Scientist: The target is an ArsR family transcriptional regulator from Halobacteria.

Its sequence is: MRRRILTALVEANPRKEDEFSPEDFATTDERLDKFLVKLQHTHLPKLAESGFIEWDQETETITRGPRHDEIAPLIELMMAHEDELFEDWS

The starting minibinder is: SYRAFLKRLIRSPLLRLKFAEKMAELLVREGVFDPNLPAEEFVDQFVFIMEEPMDDPEETKRLVRVLREVGYAIYNLAMEIWKRQNQ

The predicted pose of the binder on its target:
Amino acid sequence: MRRRILTALVEANPRKEDEFSPEDFATTDERLDKFLVKLQHTHLPKLAESGFIEWDQETETITRGPRHDEIAPLIELMMAHEDELFEDWS
Amino acid sequence: SYRAFLKRLIRSPLLRLKFAEKMAELLVREGVFDPNLPAEEFVDQFVFIMEEPMDDPEETKRLVRVLREVGYAIYNLAMEIWKRQNQ
Repeated sequence: MRRRILTALVEANPRKEDEFSPEDFATTDERLDKFLVKLQHTHLPKLAESGFIEWDQETETITRGPRHDEIAPLIELMMAHEDELFEDWS
Repeated sequence: SYRAFLKRLIRSPLLRLKFAEKMAELLVREGVFDPNLPAEEFVDQFVFIMEEPMDDPEETKRLVRVLREVGYAIYNLAMEIWKRQNQ
């Protein structure tokens, strides 16, 4: 989830929390609710604490943080070569 | 899946080496590698981007240790490549 959020912010800023729905949880409302709780209570606080994102809980908005530019080049490299790095290893 | 990749990375020293070599080559080739950035800072960034919660806390701790190992391998290989090209 962390890499997914950081990658999305490289592509566009700002982002809404609802853009990060799980791929496999479309079938039950209970699983979606558990995912959203984890996103709001675990993933987003840790990302905001890092300084790589800003999170406005009231508007449910995620923006690039003050340290975004420190890691953006590495994220861009990984995005551009994702097939080479992650999917061709099987 | 990305999670399956991470599990293989934990289990395979060969995959760790091959991934690190490919990452190091890309970093230098694409002009992303910064030889003035301290190794520990690069490793912290790499681990932060790559880590995920695994099936249990022990596996998650093991993942972090493996990612740090890989991060240092990437940095050291990239530094070697960079120095060779700038000699």

Colleague: The structures and binding effects we discuss are all computed predictions, not measurements.

Scientist: The first round is L27F, in the binder's second helix, where the leucine rests against target L77. I only have budget for substitutions that improve binding. Does this one qualify?

Colleague: It doesn't; predicted binding is flat, so the starting design remains the incumbent, our best so far. The ring reaches target L74 as well as L77, but the extra contact brings no evident benefit.

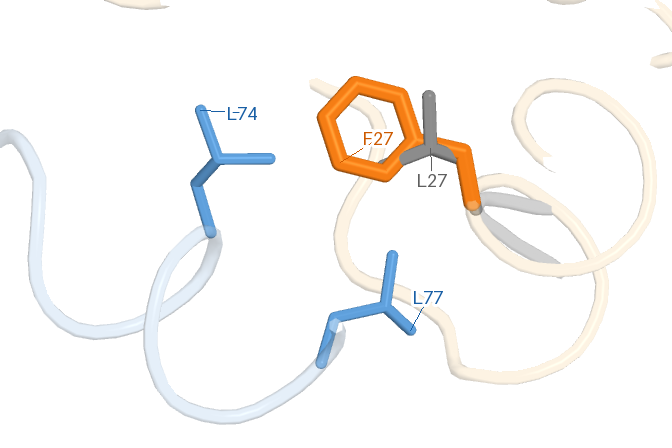
Binder substitution L27F, with the old side chain in gray, the new one in orange, and target L74 and L77 in blue. Dashes in these pictures mark polar contacts in a single prediction; the text counts only contacts that most of the models share.

Scientist: On the same helix, binder M23 lies against target M78 and L85. Predict the direction in which M23L shifts affinity.

Colleague: Neither direction; affinity is likely unchanged. Leucine keeps target L85 and loses M78. A shorter hydrophobic side chain seems to serve about as well here.

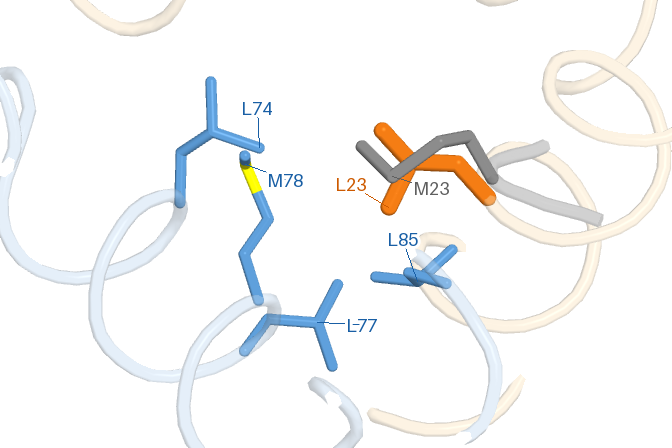
Binder M23L with target L74, L77, M78 and L85.

Scientist: Binder F48, in the third helix, touches target R2, L6, L47, S50 and F52, and its backbone hydrogen-bonds to R2. Tell me whether F48L gains or loses affinity.

Colleague: It gains predicted affinity and becomes the incumbent. Leucine keeps the backbone bond and the packing with target R2, L47 and F52, trading L6 and S50 for K46. A smaller, branched side chain may settle into this largely hydrophobic site more easily than a rigid ring.

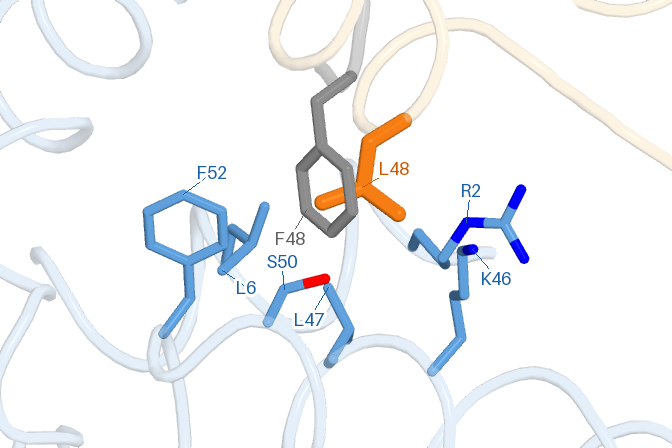
Binder F48L with target R2, L6, K46, L47, S50 and F52.

Scientist: L48Y replaces that leucine, which sits against target R2, K46, L47 and F52. Is the variant a stronger or weaker binder than the incumbent?

Colleague: Weaker, by prediction, so leucine stays. Tyrosine retains target R2 and F52 and reaches L6, S50 and I71, but loses K46 and L47. Both aromatic residues trail leucine, which suggests that a bulky ring fits this site less well.

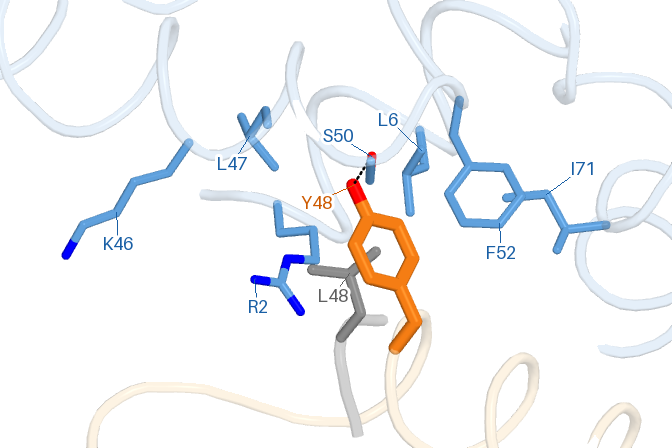
Binder L48Y with target R2, L6, K46, L47, S50, F52 and I71.

Scientist: Binder P53, in the loop after the third helix, leans on target H43. Does P53D earn a place in my budget?

Colleague: It does; predicted binding goes up, and the incumbent now carries F48L+P53D. Aspartate packs against target K38, forms a salt bridge with it and hydrogen-bonds to H43. The gain plausibly comes from giving these polar side chains a carboxylate partner, which proline cannot offer.

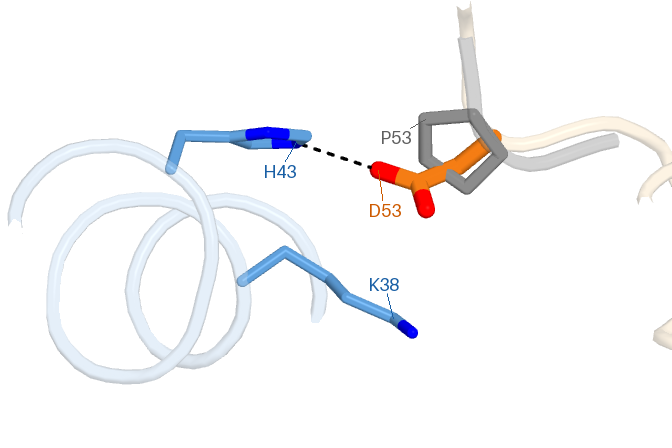
Binder P53D with target K38 and H43.

Scientist: Back in the second helix, binder E30 touches target L77. Which way does E30I move affinity?

Colleague: Neither way; it is expected to stay about level. Isoleucine keeps target L77 and adds H81, yet this position shows no clear preference for a hydrophobic side chain over a charged one.

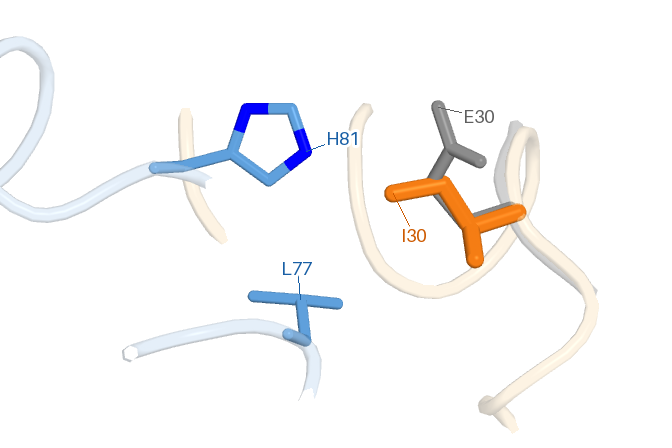
Binder E30I with target L77 and H81.

Scientist: In the loop that follows, binder V32 contacts target P73 and L77. Does V32I gain or lose affinity?

Colleague: Neither; computed affinity is about the same. Isoleucine meets the same target residues, so its extra carbon apparently finds little more to cover.

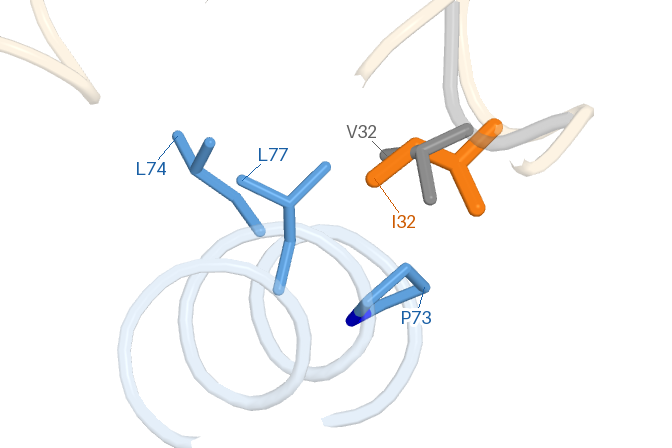
Binder V32I with target P73, L74 and L77.

Scientist: Binder E41, in the third helix, forms a salt bridge with target R67 but lies near the negative charge of target E70. Is E41Y stronger or weaker than the incumbent?

Colleague: Neither, it is modelled as about on par. Tyrosine gives up the salt bridge and hydrogen-bonds to target E70. The lost attraction may offset both the new bond and the relief from repulsion.

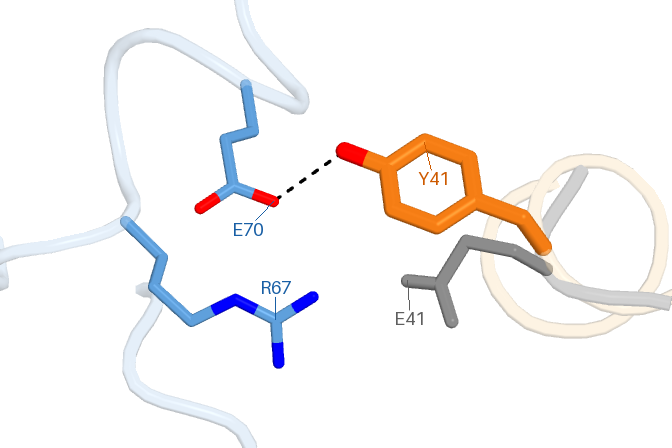
Binder E41Y with target R67 and E70.

Scientist: In the incumbent, binder L48 nestles against target R2, L47 and F52, with its backbone bonded to R2. Does L48E qualify as an improvement worth paying for?

Colleague: It doesn't; predicted binding falls steeply. Glutamate makes a salt bridge with target R2 and touches L47, F52 and I71, but the backbone hydrogen bond is gone. Pulling a carboxylate out of water and placing it among hydrophobic residues probably costs much more than the salt bridge repays.

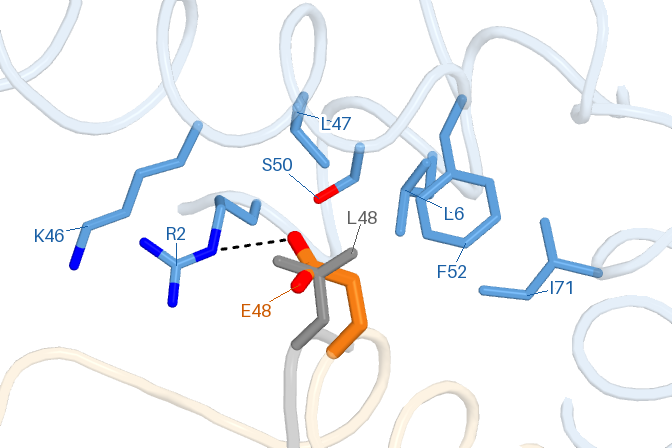
Binder L48E with target R2, L6, K46, L47, S50, F52 and I71.

Scientist: Binder M23 now rests on target L77 and L85. In which direction do you expect M23R to shift affinity?

Colleague: Downward; affinity likely drops a long way. Arginine touches target M78 and hydrogen-bonds to the backbone of M78 and A80, leaving L77 and L85. Nearby, binder F19 loses target F86 and W89, and binder L26 loses target L77. Since leucine is tolerated here, the likely problem is a long, charged side chain disrupting the second helix's hydrophobic packing.

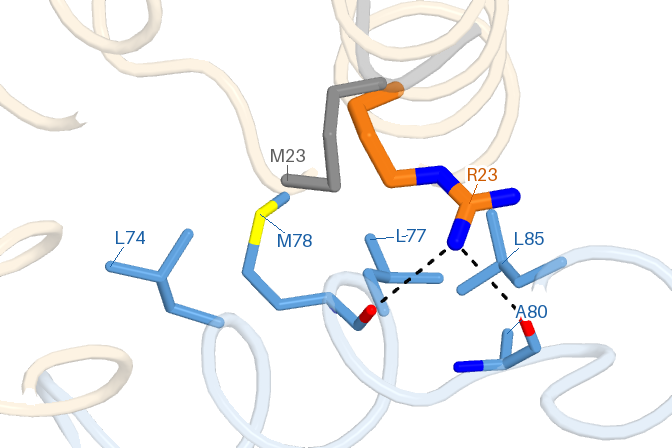
Binder M23R with target L74, L77, M78, A80 and L85.

Scientist: A turn along that helix, binder L26 contacts target L77, H81 and L85. Tell me whether L26T gains or loses affinity.

Colleague: Neither; predicted affinity holds steady. Threonine keeps target L77 and H81 but loses L85. Binder M23 picks up target M78 and binder E30 picks up target H81, so the neighbours may compensate for the smaller side chain.

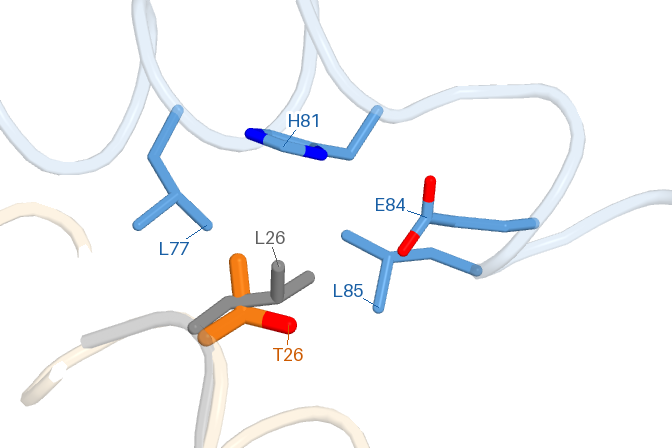
Binder L26T with target L77, H81, E84 and L85.

Scientist: In the first helix, binder R8 lies against target W89 and hydrogen-bonds to its backbone. Does R8W make a stronger or weaker binder?

Colleague: Neither, it is predicted to roughly match the incumbent. Tryptophan still meets target W89, without the hydrogen bond. Contact between the aromatic side chains may make up for that loss.

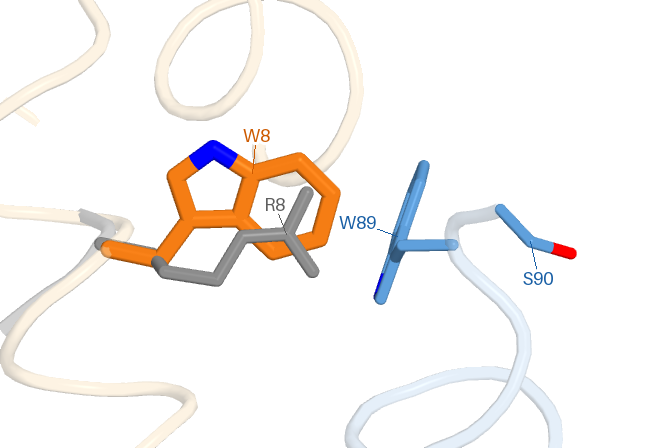
Binder R8W with target W89 and S90.

Scientist: This round is L27M. In the incumbent, binder L27 only grazes target L74 and L77. Should my budget for better binders cover it?

Colleague: No; computed binding is flat. Methionine makes fuller contact with both target leucines, as phenylalanine does, and again the added packing seems to count for little.

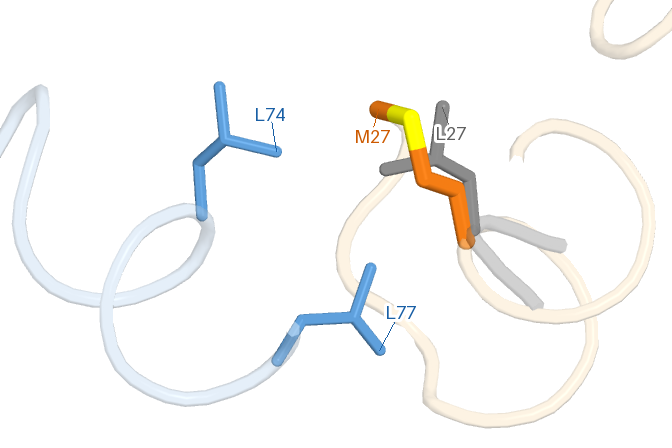
Binder L27M with target L74 and L77.

Scientist: Binder F19, in the second helix, sits among target L85, F86 and W89. Predict how F19Y shifts affinity.

Colleague: In neither direction; it is likely unchanged. Tyrosine keeps target L85 and W89 but loses F86. Elsewhere, binder M23 gains target M78, binder Y2 loses target R3, and binder D53 loses its hydrogen bond to target H43. The contacts don't explain why those losses cost so little.

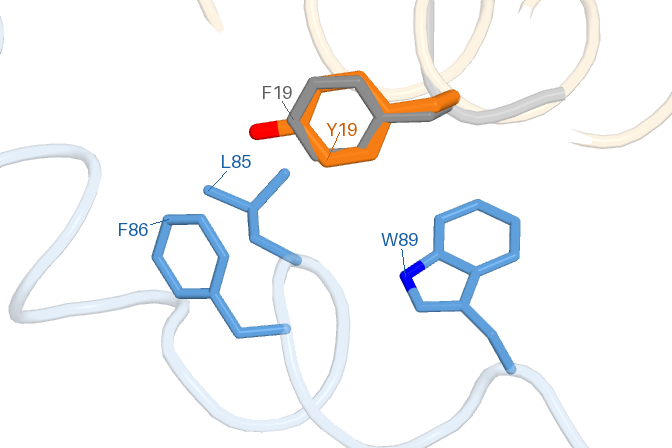
Binder F19Y with target L85, F86 and W89.

Scientist: L27D puts a charge where binder L27 brushes target L74 and L77. Is affinity gained or lost?

Colleague: Neither, in the prediction. Aspartate just skims target L77. With leucine, phenylalanine, methionine and aspartate all faring alike, this position probably lies at the rim of the interface, where a charge can stay in water.

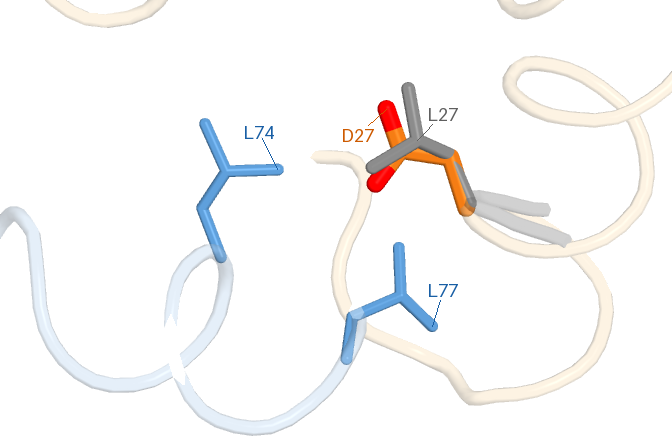
Binder L27D with target L74 and L77.

Scientist: Binder I49, in the third helix, contacts target R3, I71, L74, I75 and M78. Is I49E a stronger or weaker binder than the incumbent?

Colleague: Far weaker, as modelled. Glutamate forms a salt bridge with target R3 and touches L6, I75 and M78, but loses I71 and L74. Binder F46 also loses target M78. As at position 48, a salt bridge seems unable to pay for burying a charge in a hydrophobic patch.

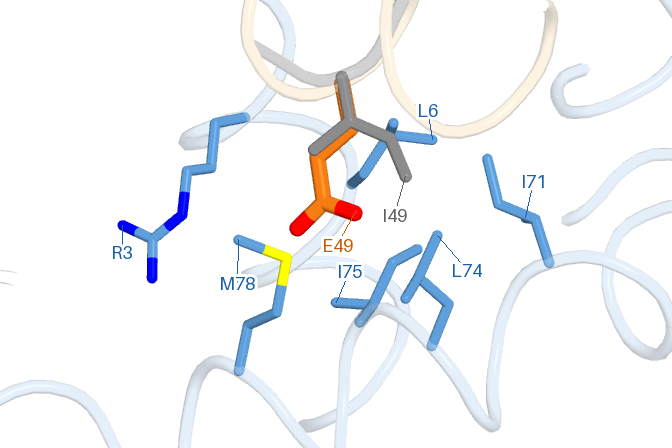
Binder I49E with target R3, L6, I71, L74, I75 and M78.

Scientist: Earlier in that helix, binder F42 has only a glancing contact with target L74. Does F42V qualify for my budget?

Colleague: It doesn't; predicted binding is about the same. Valine makes no lasting contact with the target, which suggests that the ring contributes little to the interface.

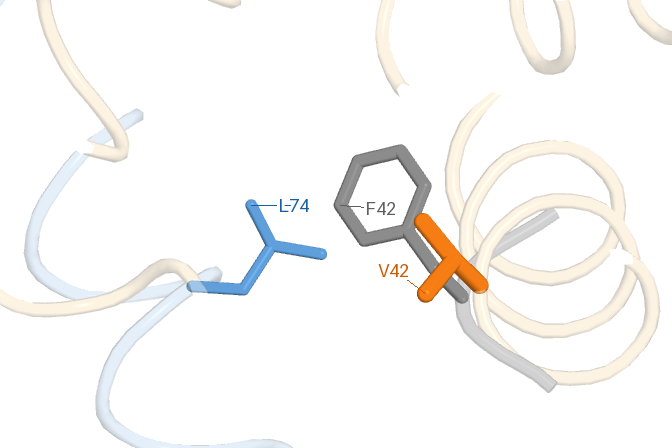
Binder F42V with target L74.

Scientist: Binder Y2, near the start of the first helix, rests against target R3 and F86. Which way does Y2K shift affinity?

Colleague: Downward; affinity likely drops. Lysine loses target F86 and hardly reaches R3. Binder F5 loses target W89, and binder R8 trades its bond to the W89 backbone for a salt bridge with target D88. The tyrosine ring may help hold the target's C-terminal stretch in place, and a positive charge near target R3 may also be unwelcome.

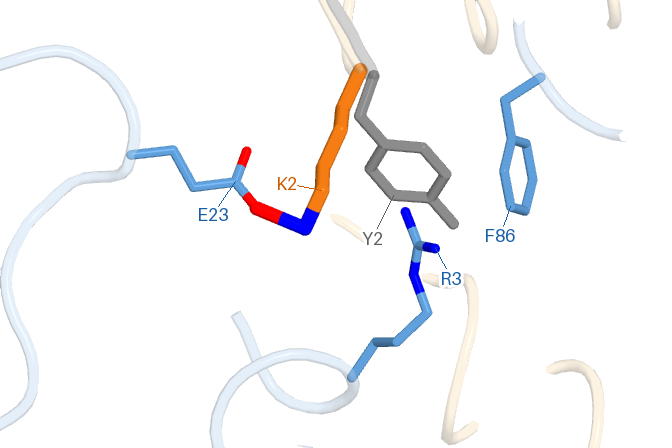
Binder Y2K with target R3, E23 and F86.

Scientist: Binder K18, in the second helix, lies alongside target W89. Tell me whether K18F gains or loses affinity.

Colleague: Neither; expected affinity is about unchanged. Phenylalanine also rests on target W89. The hydrocarbon part of lysine may already supply the packing that is useful here.

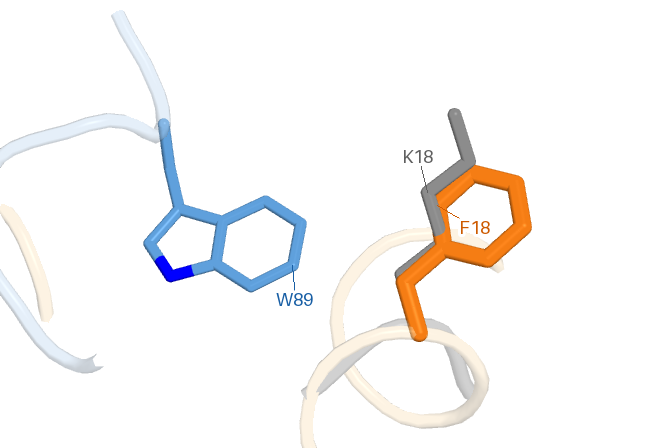
Binder K18F with target W89.

Scientist: Which design comes out best overall?

Colleague: The one carrying F48L+P53D. It is predicted to bind far better than the starting design, and its interface is modelled with confidence.

Its sequence is: SYRAFLKRLIRSPLLRLKFAEKMAELLVREGVFDPNLPAEEFVDQFVLIMEEDMDDPEETKRLVRVLREVGYAIYNLAMEIWKRQNQ

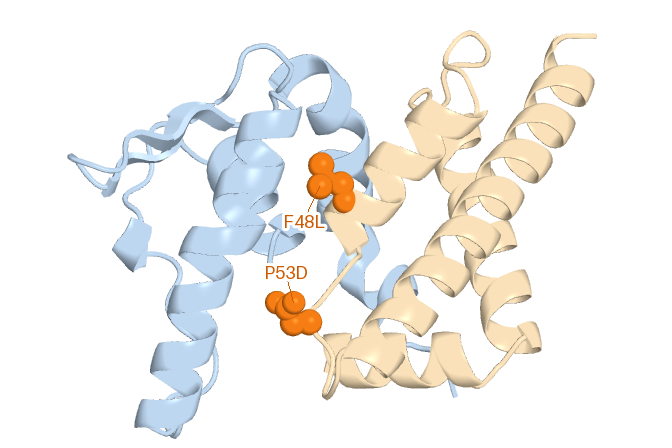
The final complex, with the target in pale blue, the binder in pale orange and the side chains changed by F48L+P53D as orange spheres.

Scientist: So what does this target want from a binder?

Colleague: The predictions favor a well-fitting hydrophobic core with charged partners at its edge. On the binder's third helix, they favor leucine at 48 against target R2, L47 and F52, and isoleucine at 49 against target I71, L74, I75 and M78. In the following loop, they favor aspartate at 53 facing target K38 and H43. They also favor a nonpolar methionine or leucine at binder 23 near target L85, and keeping binder Y2 against target R3 and F86.

They argue against glutamate at binder 48 or 49 and arginine at 23, even though each forms new polar bonds, and against aromatic rings at 48 or lysine at 2. Extra hydrophobic bulk at binder 8, 18, 27, 30 or 32 is tolerated, but brings no predicted gain in binding.